Client: The target is the FCP1 homology domain of Saccharomyces cerevisiae phosphatase PSR1: STKGKKCLILDLDETLVHSSFKYLRSADFVLSVEIDDQVHNVYVIKRPGVEEFLERVGKLFEVVVFTASVSRYGDPLLDILDTDKVIHHRLFREACYNYEGNYIKNLSQIGRPLSDIIILDNSPASYIFHPQHAIPISSWFSDTHDNELLDIIPLLEDL

The starting minibinder is: MSAARRVRREALRIAWRARRGGDFERAQRFDERSHRLDPDDPEAIARLEREVRRAAEEFRRRQQ

Predicted complex (target, then binder):
């Protein structure tokens, strides 16, 4: 149950994972994604600590993934990543507000009071409407010694 | 937990409190310093810790 919990909005790419259409030897898994009637391989690596992060925040928050990417990519990725099924809702590109090619995540549309929403996103442009509700995180690409997800947990536990 | 990680986590708390209060410049400074903190540089760690303590004291005084 999510009754009485704050809502934690999580970005996907460069926040929880990094993906590439180019081969990555270190890939944790590979997705087959159909784009324009052609199948492409997408190589995914997981940010260190992402599975522990999801498990722990799933106990504390109603968890929503909100990404500027398309569902053809995001759904199969999350099906593999979210093994414990802690993500309550998935929002994709069509849920973003598109301003001159920039995809903004308008938290007012989530259906929860803004005071109950926290967003974790590597791109400040994504939360430009609601900067007081954001916890910034660095863009992640491959550093296996990154601890940023795990270092944010104690802050989240206090909210 | 190493001193670097402890100080980094405290800096993130300061950044959050600053952001909630609308002080986005201070929030950005503490966010950037927490992410860039060199765990092998004890002088950098001590310097950030002092700044964290000063900011925390400022927040406490404002809640009097």
């Amino acid at each position: 149950s999510t009754k009485g919990k704050k809502c934690l909005i999580l970005d996907l790419d460069e926040t929880l994972v990094h993906s590439s259409f180019k081969y990555l030897r270190s890939a944790d898994f590979v997705l087959s994604v159909e784009i324009d009637d052609q199948v492409h391989n997408v190589y995914v690596i997981k940010r260190p600590g992402v599975e522990e992060f999801l498990e722990r925040v799933g106990k504390l928050f109603e968890v929503v993934v909100f990404t500027a990417s398309v569902s053809r990519y995001g759904d199969p990725l999350l099906d593999i990543l979210d093994t414990d099924k802690v993500i309550h809702h998935r929002l994709f590109r069509e849920a973003c507000y598109n301003y001159e090619g920039n995809y903004i995540k308008n938290l007012s549309q989530i259906g929860r009071p803004l005071s109950d929403i926290i967003i974790l996103d590597n791109s400040p442009a994504s939360y430009i409407f609601h900067p007081q509700h954001a916890i910034p995180i660095s863009s992640w690409f491959s550093d296996t010694h990154d601890n940023e997800l795990l270092d944010i947990i104690p802050l989240l536990e206090d909210l | 937990m190493s001193a670097a990680r402890r100080v980094r986590r405290e800096a993130l708390r300061i950044a959050w409190r600053a952001r909630r209060g609308g002080d986005f410049e201070r929030a950005q400074r503490f966010d950037e310093r927490s992410h860039r903190l060199d765990p092998d540089d004890p002088e950098a760690i001590a310097r950030l810790e002092r700044e964290v303590r000063r900011a925390a004291e400022e927040f406490r005084r404002r809640q009097q």

Consultant: All structures and binding outcomes here are computed predictions, not measurements.

Client: Binder R19 touches target P131, Q132 and P136 and hydrogen-bonds to the A134 backbone, while binder F24 rests on P131 and Q132. Is predicted binding impaired by R19I with F24W?

Consultant: No, it's roughly preserved, though the binder sits differently. I19 meets target I135 and L155, and W24 keeps Q132, so new hydrophobic contacts may offset those lost. The starting design stays as the parent, the best design so far.

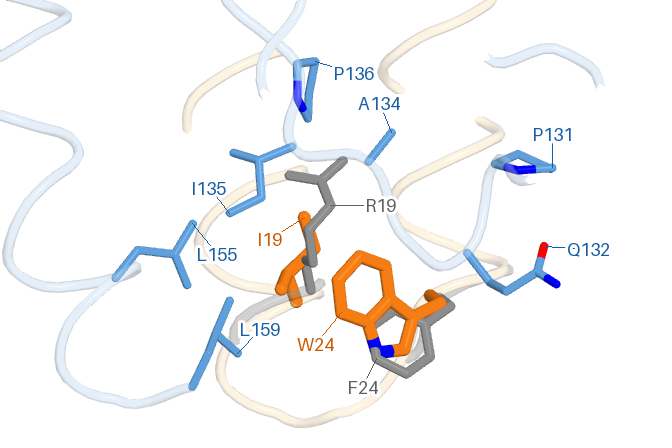
R19I and F24W near target Q132, I135 and L155, with the parent overlaid, old side chains gray, new ones orange and target residues blue. Throughout, dashed lines are the polar contacts of just the one model drawn; some don't hold up in repeat predictions, and the text doesn't count them.

Client: Binder R13 touches target P154 and L155 and forms a salt bridge with D158; binder W16 lies against A134, I135, L155 and L159. Does R13N with W16L improve the fit?

Consultant: No, predicted binding worsens, and the mutant has no reliable placement. Losing the charge pair, the broad ring or both could be responsible.

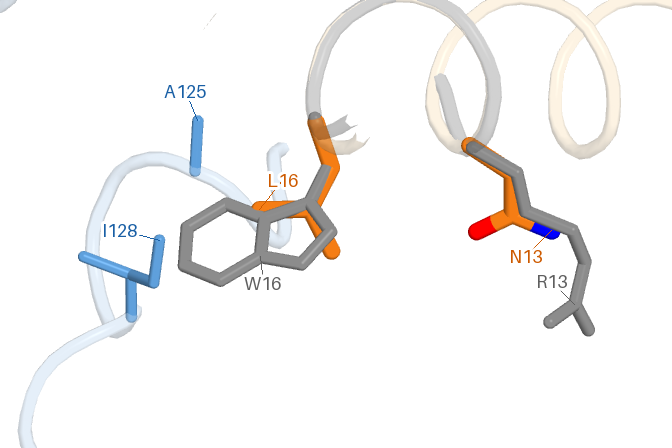
R13N and W16L, parent overlaid, with target A125 and I128.

Client: Binder E51, on helix 3, has no consistent target contact. Tell me whether E51D gains or loses predicted affinity.

Consultant: It probably loses some, and its modelled position is uncertain. The contacts don't explain this, though aspartate generally suits helices less well than glutamate.

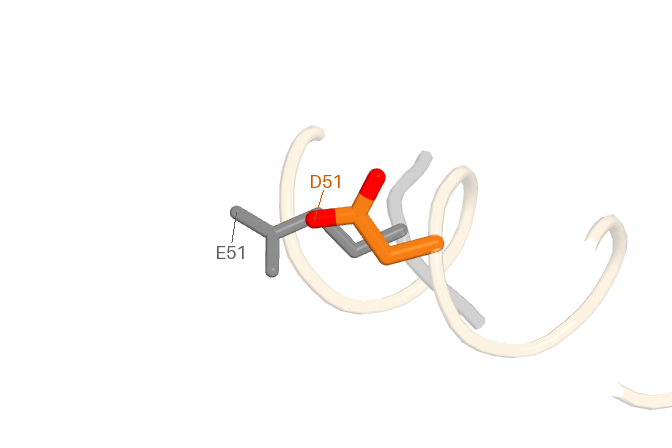
E51D, with no target residue close enough to draw.

Client: What's the verdict on R9V with Q28N? Binder R9 touches target D151 and P154, salt-bridging to D151; binder Q28 makes no lasting contact.

Consultant: Favorable: much stronger predicted binding, so this becomes the parent. V9 still touches D151 and P154, and N28 stays unengaged. Binder R5 trades target N147 for a hydrogen bond to the L150 backbone, and binder W16 reaches I118. Compact valine may let helix 1 settle better, although neither change is tested alone.

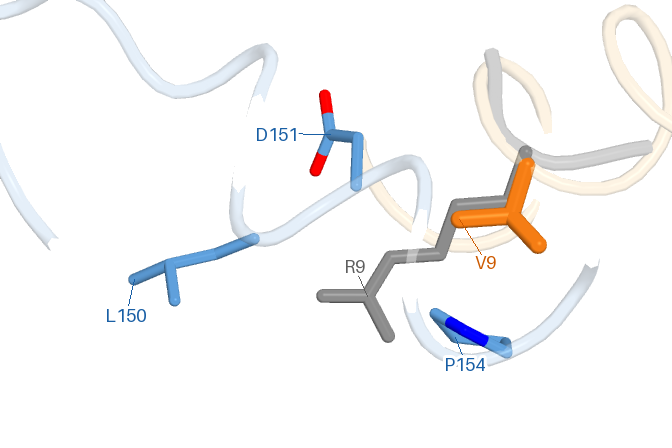
R9V beside target L150, D151 and P154.

Client: Binder W16 now nestles among target I118, H133, A134, I135, L155 and L159. Does W16L alone impair binding?

Consultant: Yes, the predictions show it severely impaired, with no dependable docking. Leucine is hydrophobic too, but presumably too small to cover this largely nonpolar patch.

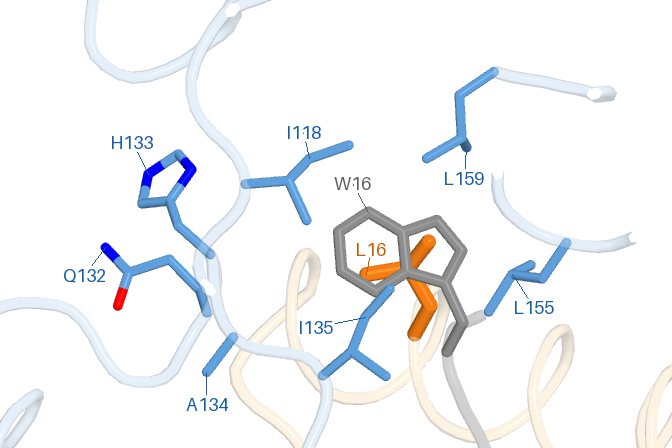
W16L among target I118, I135, L155 and L159.

Client: Binder R19 lies along target P131, Q132 and P136, and binder H35 touches and hydrogen-bonds to E148. Do R19L and H35Y improve complementarity?

Consultant: No, modelled binding worsens greatly, and no clear arrangement emerges. Leucine may lack arginine's reach, or tyrosine may fit poorly beside E148.

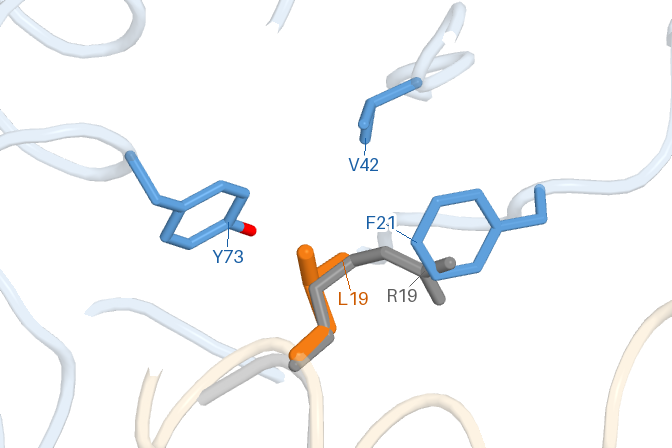
R19L, parent overlaid, with target F21, V42 and Y73.

Client: Back at binder W16, on the target patch around I135 and L155, does W16S gain or lose affinity?

Consultant: It loses a great deal of predicted affinity and finds no settled position. Small, polar serine likely leaves that patch uncovered.

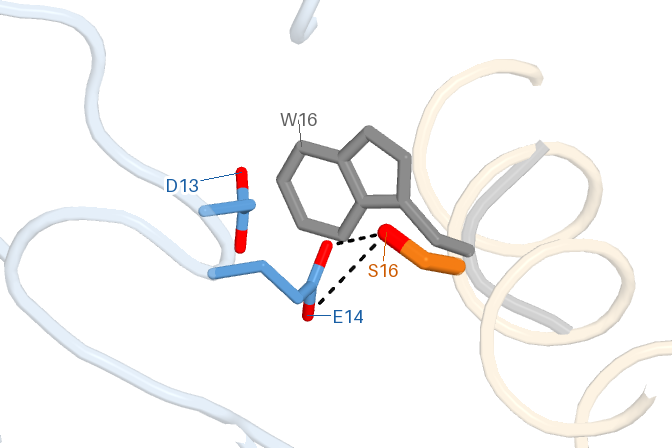
W16S, parent overlaid, with target D13 and E14.

Client: Binder H35 hydrogen-bonds to target E148, while binder R62 has no regular target partner. What's the verdict on H35R with R62A?

Consultant: Favorable: stronger computed binding, and both changes carry forward. R35 forms a salt bridge with target E148 and a hydrogen bond with S138, while A62 stays out of the interface. A longer, positive side chain plausibly suits this acidic spot, but R62A may contribute.

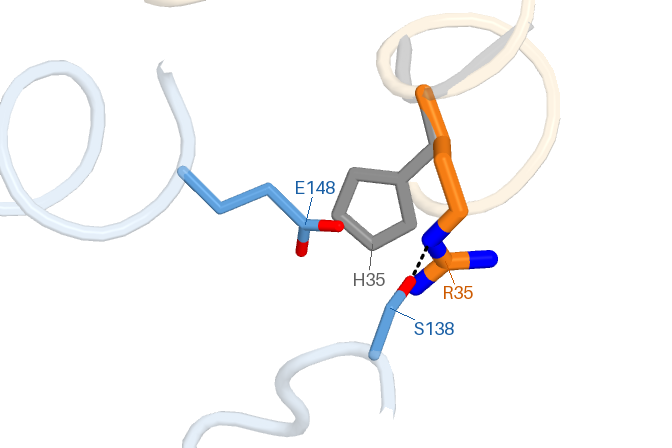
H35R beside target S138 and E148.

Client: Binder W16 covers the target's nonpolar patch, and binder F24 leans on P131 and Q132. Is binding impaired by W16R with F24R?

Consultant: Yes, heavily in the predictions, which cannot place the mutant reliably. Burying a charge where tryptophan sits is probably costly, and losing the F24 ring may add to that.

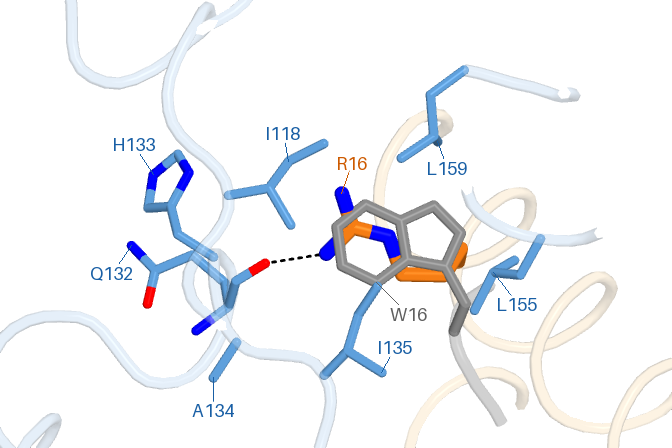
W16R among target I118, H133, I135 and L155.

Client: Binder R5 bonds to the target's L150 backbone and pairs with D151, while W16 occupies the same patch. Does R5E with W16R improve the interface?

Consultant: No, predicted binding is far worse, with no convincing placement. Glutamate may repel target D151, compounding the loss of tryptophan, but the effects can't be separated.

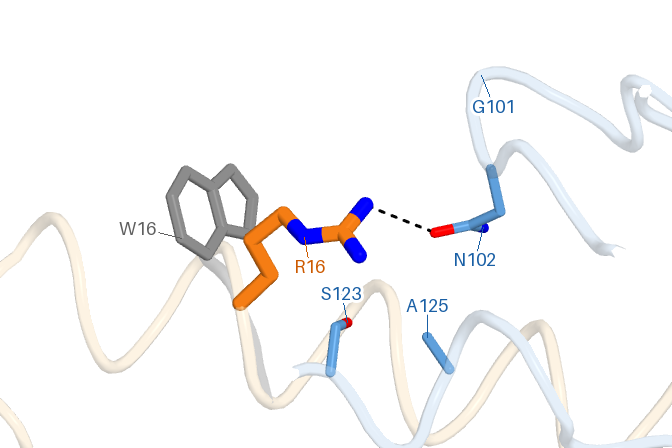
W16R, parent overlaid, with target G101, N102, S123 and A125.

Client: Tell me whether R5Y with R19Y gains or loses affinity. Binder R5 holds target L150 and D151, and binder R19 touches P131, Q132 and P136.

Consultant: Expected affinity falls sharply, and where the mutant sits is unclear. Tyrosine cannot replace the salt bridge to D151, and rigid rings may fit badly in place of flexible arginines.

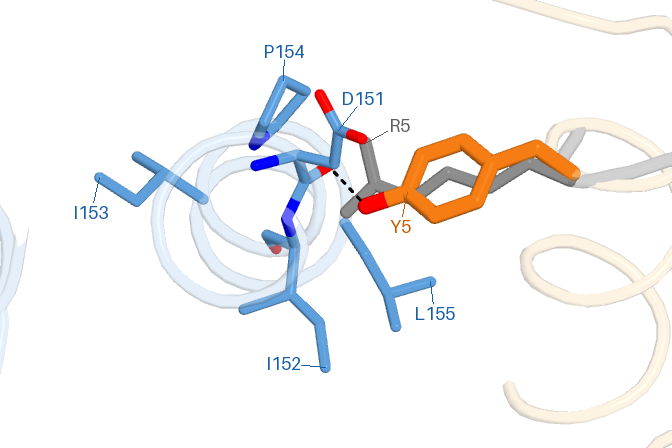
R5Y, parent overlaid, with target D151, I152, P154 and L155.

Client: What's the verdict on W16L with G21L? Binder W16 spans the patch around target I135, while binder G21 only grazes Q132.

Consultant: Unfavorable: much weaker modelled binding, without a well-defined complex. W16L alone is already damaging in an earlier parent, and leucine at 21 evidently doesn't rescue it.

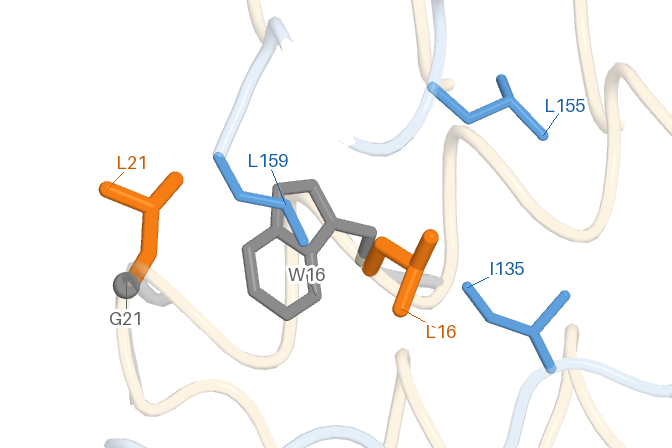
W16L and G21L, parent overlaid, with target I135, L155 and L159.

Client: Binder R8 salt-bridges to target D151, and binder R20 hydrogen-bonds to Q132 and H133. Do R8E and R20Q impair binding?

Consultant: Yes, predicted binding is greatly impaired, and the docking becomes uncertain. E8 would put like charges together at D151, and the shorter Q20 may miss arginine's hydrogen bonds; either could matter.

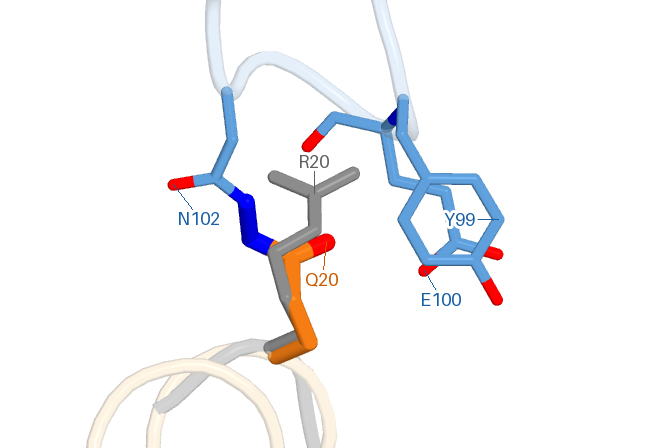
R20Q, parent overlaid, with target Y99, E100 and N102.

Client: Binder D31, on helix 2, just brushes target P136. Does D31N improve complementarity?

Consultant: Yes, computed binding improves, making this the parent. N31 rests against target P136 and binder W16 regains A134, although binder R35 loses its bonds to S138 and E148. A neutral amide is probably easier to seat against proline than a charged carboxylate.

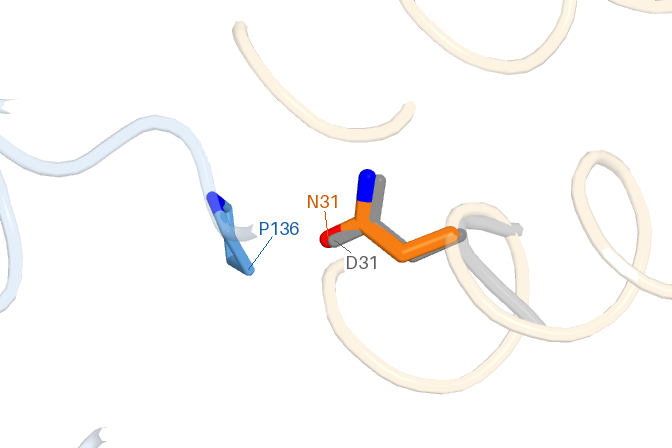
D31N beside target P136.

Client: Binder L12 contacts target D151 and I152, and binder R19 contacts P131, Q132, A134 and P136. Does L12M with R19F gain or lose affinity?

Consultant: It loses substantially in predicted affinity. The binder moves to another surface, M12 meeting target F21 and K22, and F19 meeting target F21, V33, I35 and Y73. That suggests the pair fits the original site poorly.

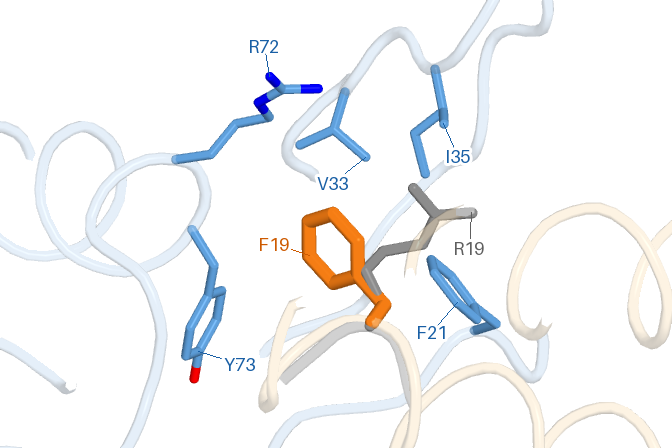
R19F, parent overlaid, with target F21, V33, I35 and Y73.

Client: Which design comes out best overall?

Consultant: The one carrying R9V, Q28N, D31N, H35R and R62A, with a confidently modelled interface and far better predicted binding than the start: MSAARRVRVEALRIAWRARRGGDFERANRFNERSRRLDPDDPEAIARLEREVRRAAEEFRRAQQ

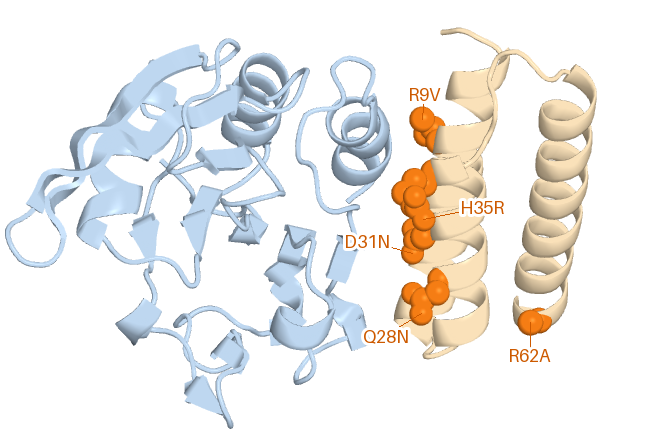
The final complex, with the target pale blue, the binder pale orange and side chains that differ from the start as orange spheres.

Client: What does this target want from a binder?

Consultant: The predictions favor a helix anchored by tryptophan at binder position 16, covering the target patch around I118, I135, L155 and L159. They favor arginines facing acids, with binder R5 and R8 at target D151 and binder R13 at D158, and modest hydrophobic side chains, V9 and L12, between them. Binder R19, R20 and aromatic F24 hold the region around target Q132. On helix 2, neutral N31 suits target P136, and R35 lies against E148, though its salt bridge appears dispensable.

They argue against small or charged residues at binder position 16, acids at 5, 8 or 31, and hydrophobic replacements at 19, which at best break even. The preferences at 16 and 31 are the firmest, since the other interface positions change only in pairs.